# Side-chain swaps in a minibinder against a tRNA methyltransferase

The site posed two chemical problems at once: its strands offered backbone groups in need of hydrogen-bond partners, while the surrounding nonpolar surface, bordered by charged residues, needed covering. The target was the tRNA (guanine-N(7)-)-methyltransferase of Acidithiobacillus, and the binder was a 68-residue minibinder that met it with one strand and two helices. All structures and binding changes were computed, not measured.

Target sequence: MEIGFGNGEHLAHFAARHPDWGCIGAEVHAPGVGALLQRLEAGSIDNVRVLHGDAMAWIETLPPALFALIVIQFPDPWPKKRHHKRRLLQEASAKRLADLLVPGGELQFATDWEPYAQHALTVLDATPSLENLAPGGGFSPPPENRIPTRFERRGEALGHQVFDLRFRRRPG

Starting binder: NSGSITAIFPKTLKNAEIIEKYTQEARKKWRERFKKLGEEDSEDGKVLKRIEKFSKRTPKIYFKRASQ

In silico complex, binder last:
Amino acid sequence: MEIGFGNGEHLAHFAARHPDWGCIGAEVHAPGVGALLQRLEAGSIDNVRVLHGDAMAWIETLPPALFALIVIQFPDPWPKKRHHKRRLLQEASAKRLADLLVPGGELQFATDWEPYAQHALTVLDATPSLENLAPGGGFSPPPENRIPTRFERRGEALGHQVFDLRFRRRPG
Amino acid sequence: NSGSITAIFPKTLKNAEIIEKYTQEARKKWRERFKKLGEEDSEDGKVLKRIEKFSKRTPKIYFKRASQ
């Protein structure tokens, strides 16, 4: 499941390379959904379902142990302290996302907002059913499947840092 | 940033049925919201219609694995 896929480049690329897997992408912005659909149609990609709307409300309704991989990229950081409860990744949602993974399934998280990256690391490290895949703990190198940011693609990467996290649902 | 969450699952008949059910329910709720706000012909409403057409075009792909 991919939530907030931007212009759909990563999701379409992943789906085309992995026809044996099903993919879900969720996005609130209509232009991004339109771009994804155009990519899926142009590539004759048929292993994707698309949601236009609030992915967090949707994941609350799903049965457990459904996904092999969940990728969260660049969620709204809600920088004002009074809005931190609106952040996608909290103690309850981390447990919920872990429950949605099959045992051995992976959760990937990326943000360019360092305070949120530290918050996410703390929350995921504290989630008993998840284990950090980074050697020695902490942040991970970028996964091979992570999409470049708009800044990275434009060559504006100077001063731009992305924090990646990789966690796995424990077997049992 | 809008937040990007992508979920990947094994392509089986059971998973396809679950995903179809819950994605259709989510789209129904979103469609009802657009109707109440008078936004059926907005960019959001038009995109929802495209999603529904795309989903109808591809539902049979999941069944290929169930027929092994």

Each design was built on the best so far, called the working design, and compared with it. Residues belong to the binder unless assigned to the target.

## A7F

On a first computed look, A7F seemed to help binding. In the binder's strand, A7 had made a backbone hydrogen bond with target I24 and touched target F67. Phenylalanine kept both and added packing against target I24, A55, W58, I59 and I70, probably filling a hydrophobic pocket too deep for a methyl group. The swap was carried forward.

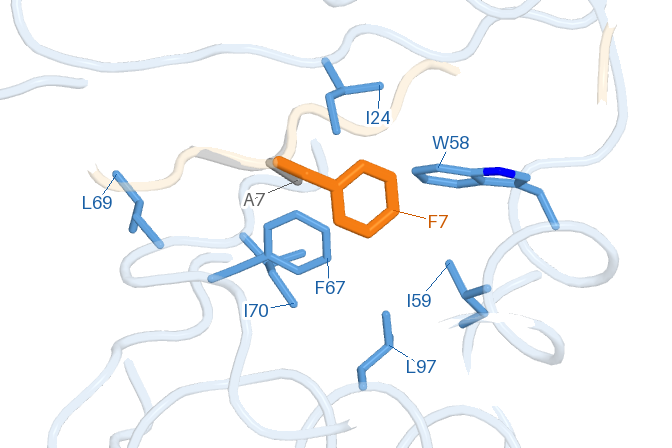
A7F (old side chain gray, new orange) with target I24, W58, I59, F67 and I70 (blue). The close-ups each come from a single predicted structure, whose polar contacts are dashed; the text follows the consensus of the predictions, so the two can differ.

## T6F, N15W and D44L

For T6F, N15W and D44L, the predicted consequence was far worse binding. Strand residue T6 had hydrogen-bonded to target N7, D44 in helix 2 had done so to target H52, and N15 in helix 1 had grazed target L66. Lost hydrogen bonds or added bulk may have mattered, but the variant could not be placed reliably.

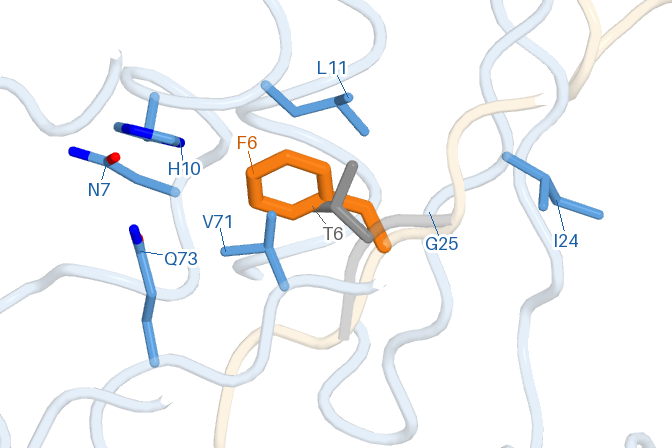
T6F with target N7, L11 and V71.

## T6M and E43S

The model estimated that T6M with E43S left binding about the same. M6 gave up the hydrogen bond to target N7 and lay against target L11, F14 and V71, while S43 in helix 2 loosened a contact with target A30. New nonpolar packing may have offset these losses. Neither swap was kept.

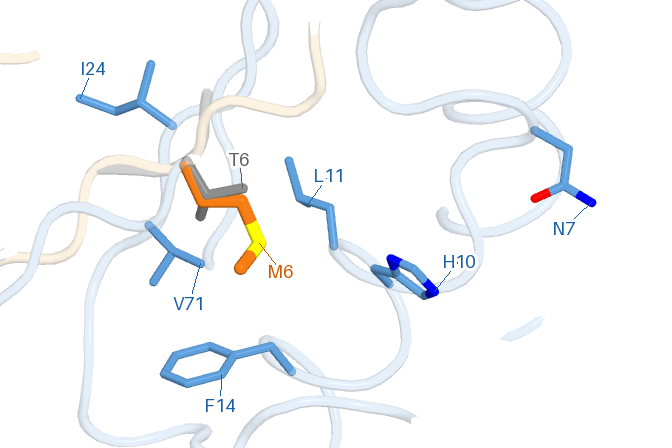
T6M with target N7, L11, F14 and V71.

## F9L, I51L and A66K

F9L, I51L and A66K together were expected to weaken the complex. In the strand, L9 kept its backbone bond to target G22 but exchanged target C23 for target L66. In helix 2, L51 lost target V33, and position 66 had no lasting contact either way. A poorer fit at either hydrophobic position was plausible.

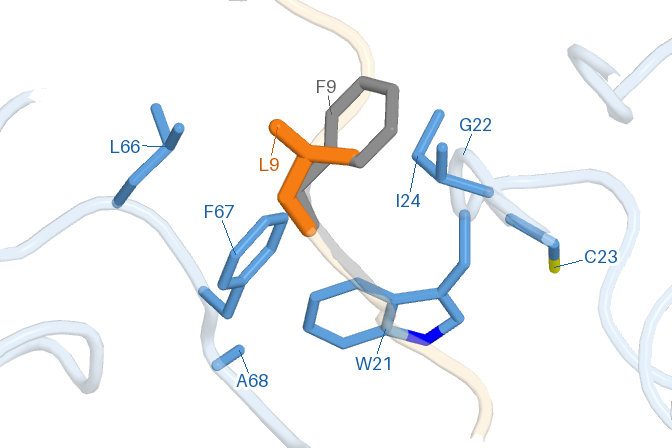
F9L with target G22, C23, L66 and F67.

## F7L, I8A and I61K

In the F7L, I8A and I61K mutant, predicted binding was diminished. L7 no longer packed against target I24, A55 or I59, A8 lost packing against target L69, and K61 in helix 2 left target D46. The backbone bonds at positions 7 and 8 survived, suggesting that strand pairing also needed side chains large enough to fill the space beside it.

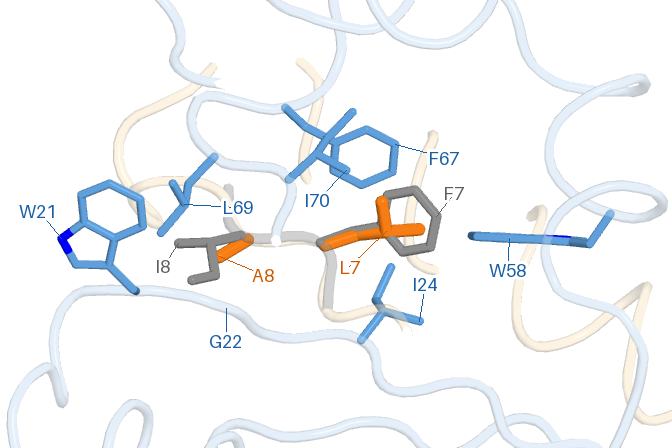
F7L and I8A with target W21, I24, W58 and L69.

## R50H and R57H

R50H with R57H, both in helix 2, seemed to hurt modelled binding. H50 stayed against target L37 and gained a hydrogen bond to target E41, which R57 had brushed and H57 no longer reached. The contacts did not explain the decline, although removing positive charge near a glutamate may have contributed.

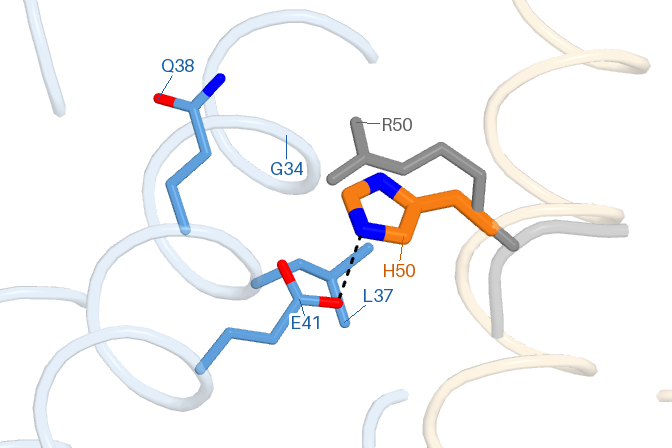
R50H with target L37 and E41.

## N1M, S4A and T6I

With N1M, S4A and T6I, predicted binding held. The terminal residue remained peripheral, and A4 added a backbone bond with target Q73. I6 traded the hydrogen bond to target N7 for packing against target L11, much as methionine had, so position 6 appeared to tolerate aliphatic side chains. The working design was unchanged.

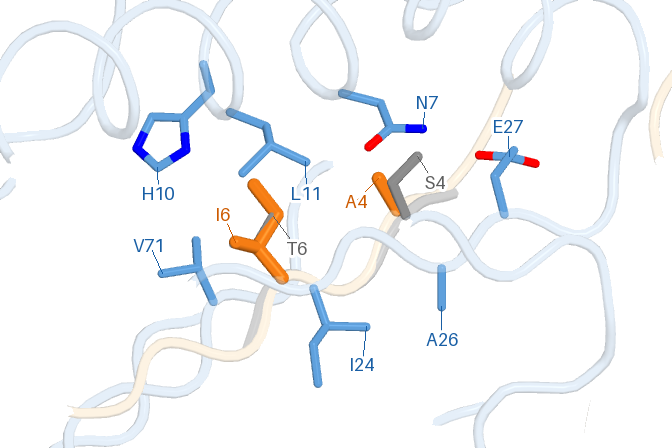
S4A and T6I with target N7, L11 and V71.

## Y22E and R50Y

By the model's estimate, Y22E with R50Y diminished binding. In helix 1, E22 gained a hydrogen bond to target T61 but lost the ring's packing against target T61 and P63. Y50 added contacts with target Q38 and E41, while I18 and I19 parted from target L66. Neither swap could be singled out.

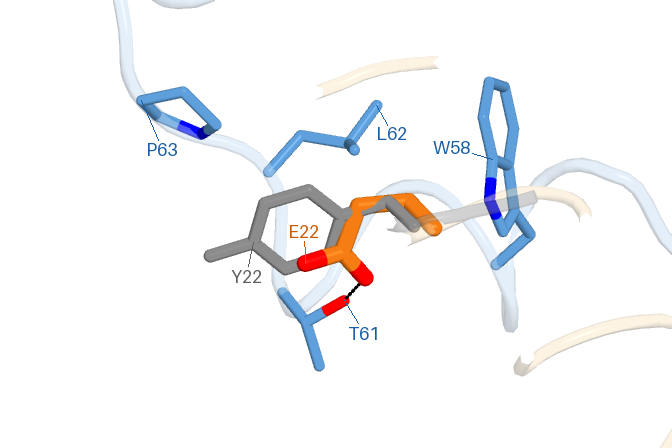
Y22E with target W58, T61, L62 and P63.

## K11F and Y22Q

K11F with Y22Q was expected to strengthen the complex. In the loop after the strand, F11 retained lysine's contacts with target D20 and W21 and extended to target G22 and N47. Q22 made the same contacts as E22 had, including the hydrogen bond to target T61, but without a charge. The ring's broader coverage, the neutral amide or both may have helped. Both swaps entered the working design.

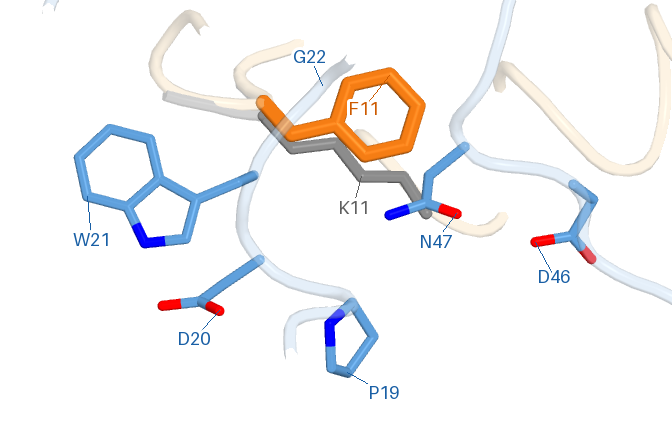
K11F with target D20, W21, G22 and N47.

## F9R and F54I

The F9R and F54I mutant showed greatly diminished binding in the prediction. F9 had covered target G22, C23, I24 and F67, and F54 in helix 2 had covered target L37, L40 and E41. No dependable arrangement emerged, so burial of a charge and loss of aromatic packing remained only possible causes.

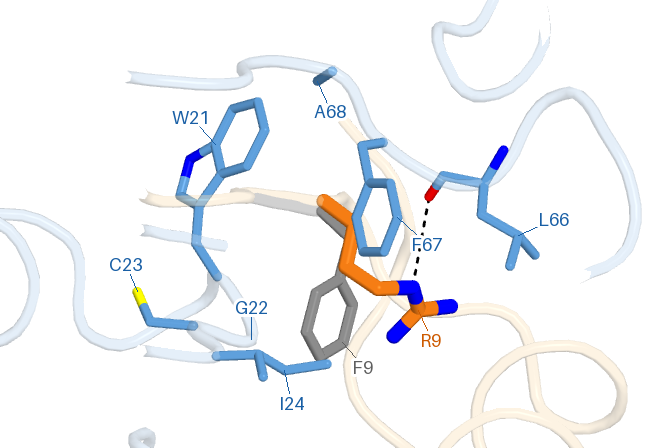
F9R with target G22, C23, I24 and F67.

## E20R, R57G and Y62L

E20R, R57G and Y62L seemed to hurt computed binding severely. The charge reversal in helix 1 removed a salt bridge to target R49 and put like charges near each other. In helix 2, L62 lost target N47 and only skimmed target R49, while glycine may have destabilized the helix. Weaker support around that target arginine was a likely factor.

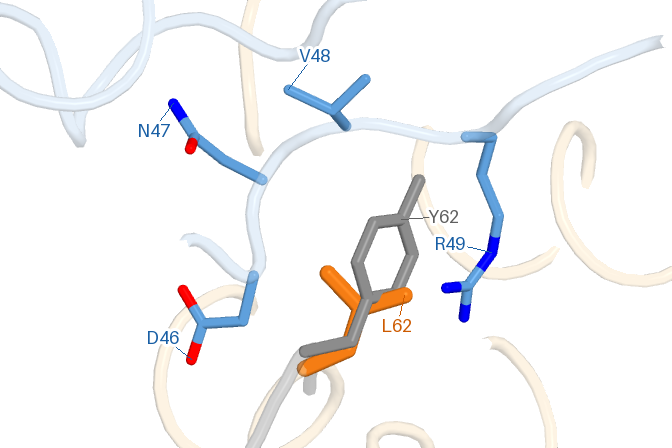
Y62L with target N47 and R49.

## I51M

For I51M alone, the predicted consequence was worse binding. Methionine touched target V33, L37, V50 and H52 just as isoleucine had, so these contacts offered no explanation. The rigid, β-branched isoleucine may have fitted better, consistent with the earlier design containing I51L.

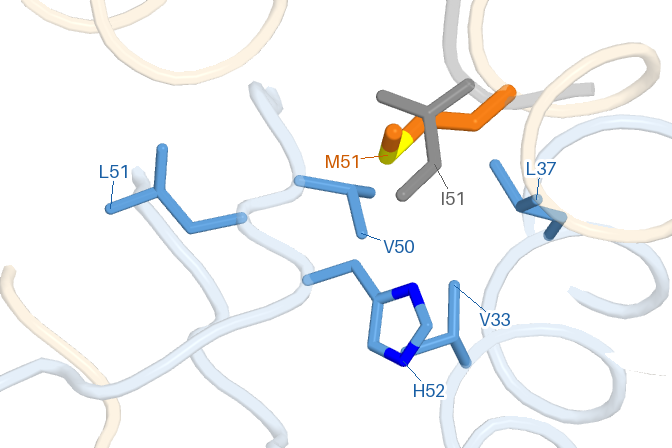
I51M with target V33, L37, V50 and H52.

## F7Y

The model estimated that F7Y reduced binding. Tyrosine kept most of the ring's contacts but replaced packing against target A55 with a hydrogen bond to its backbone. That bond probably did not repay the cost of burying a hydroxyl in a snug, nonpolar pocket.

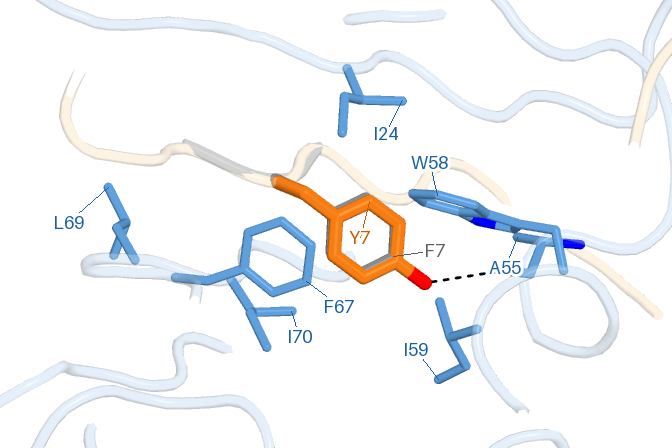
F7Y with target I24, A55, W58 and F67.

## R27Y, S55A and P59K

R27Y, S55A and P59K were expected to strengthen the complex greatly. In helix 1, R27 had only grazed target R49, whereas Y27 hydrogen-bonded to the backbone of target V50. In helix 2, A55 turned a marginal contact with target R49 into packing and a backbone hydrogen bond, while position 59 remained peripheral. Relief of charge repulsion and a more regular helix without proline were both plausible, but no swap was isolated. All three were carried forward.

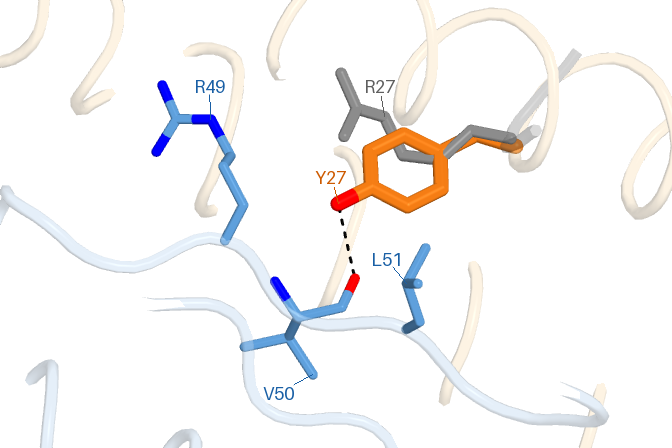
R27Y with target R49, V50 and L51.

## I61Y

I61Y seemed neutral for predicted binding. Both side chains rested against target D46, suggesting that the larger ring found little more to bury at this polar spot. The swap was not adopted.

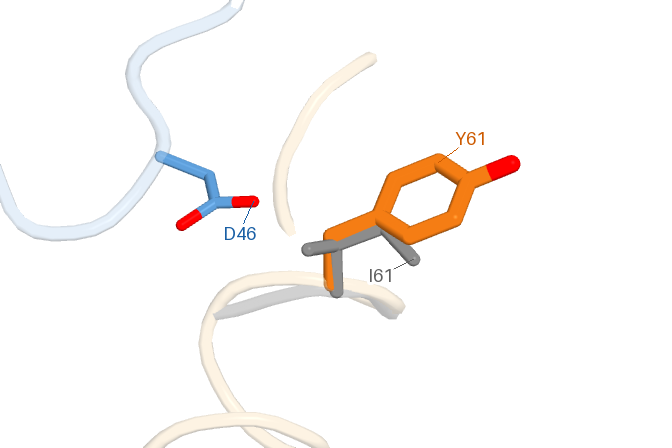
I61Y with target D46.

## F54I

With F54I alone, modelled binding worsened sharply. Isoleucine retained target L37 but lost target L40 and E41, and T23 in helix 1 came away from target L51 and W58. The ring therefore appeared to help seat both helices. Its loss might also have sufficed to explain the earlier result alongside F9R.

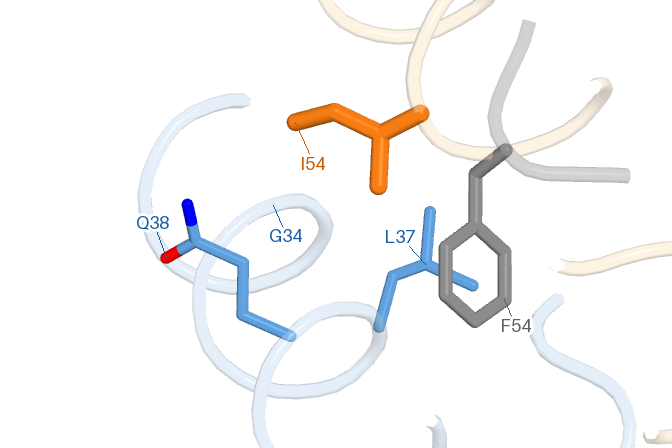
F54I with target G34, L37 and Q38, the old binder superposed on the new pose.

## F9P, R50L and Y62D

The model estimated that F9P, R50L and Y62D greatly diminished binding. Proline, which has no backbone NH, lost the bond to target G22 and nearly all the packing of F9, and nearby F7 stopped packing against target I24 and W58. L50 lost a salt bridge to target E41, although D62 formed one with target R49. Disrupted strand pairing was a likely contributor.

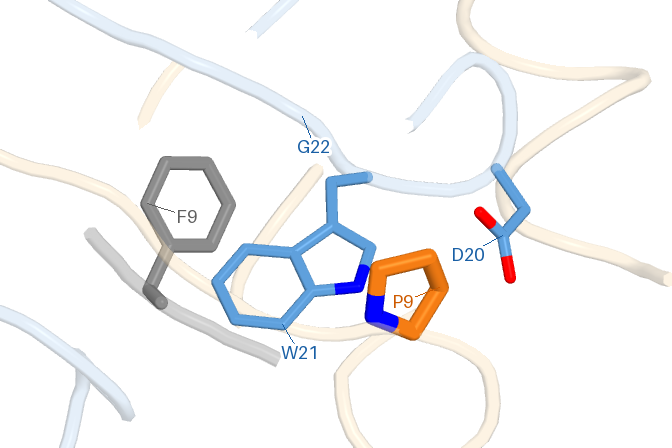
F9P with target D20, W21 and G22, the old binder superposed on the new pose.

## K46R, V47A and F54Y

K46R, V47A and F54Y, all in helix 2, were expected to weaken the complex severely. K46 had made no persistent contact, V47 had sat against target A30, V33 and H52, and F54 against target L37, L40 and E41. Alanine may have left a gap, or the tyrosine hydroxyl may have fitted poorly, but the modelled placement was too uncertain to tell.

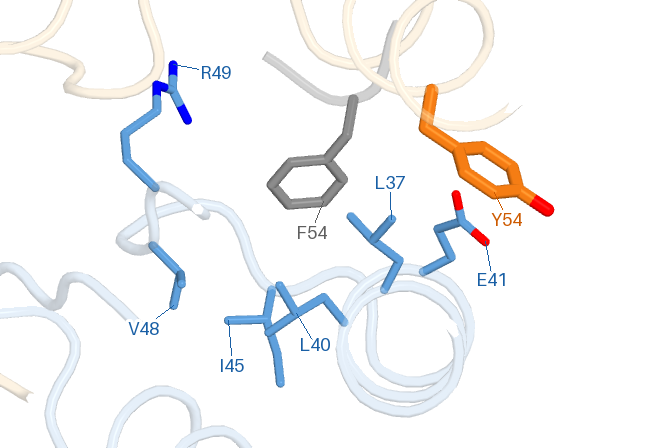
F54Y with target L37, L40 and E41, the variant superposed on the earlier design's pose.

## Final design and target preferences

The best design carried A7F, K11F, Y22Q, R27Y, S55A and P59K. It was predicted to bind far better than the start, through a confidently modelled interface.

Final binder: NSGSITFIFPFTLKNAEIIEKQTQEAYKKWRERFKKLGEEDSEDGKVLKRIEKFAKRTKKIYFKRASQ

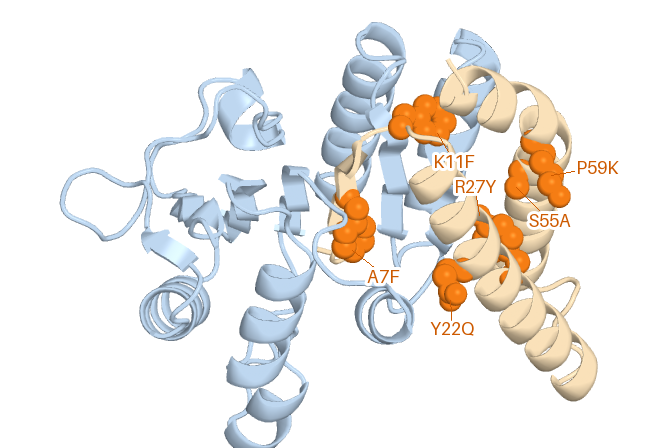
The final complex, with the target pale blue, the binder pale orange and side chains differing from the start as orange spheres.

The predictions favored a binder strand paired to the target backbone and bearing large hydrophobic side chains. The clearest case was position 7, where phenylalanine outranked both alanine and tyrosine. Combined swaps also supported keeping I8 and F9. In helix 2, single swaps favored branched I51 over methionine and aromatic F54 over isoleucine.

Around this core, the favored design had F11 in the loop, neutral hydrogen-bonding residues at positions 22 and 27, and E20, A55 and Y62 around target R49, with R50 paired to target E41. These preferences rested on grouped swaps and were less certain. Position 6 tolerated methionine or isoleucine, and position 61 tolerated tyrosine, without predicted gain.

The predictions argued against shrinking the rings at positions 7 and 54 or burying a hydroxyl at position 7. More tentatively, they disfavored proline or arginine at position 9 and a positive charge at position 20, facing target R49.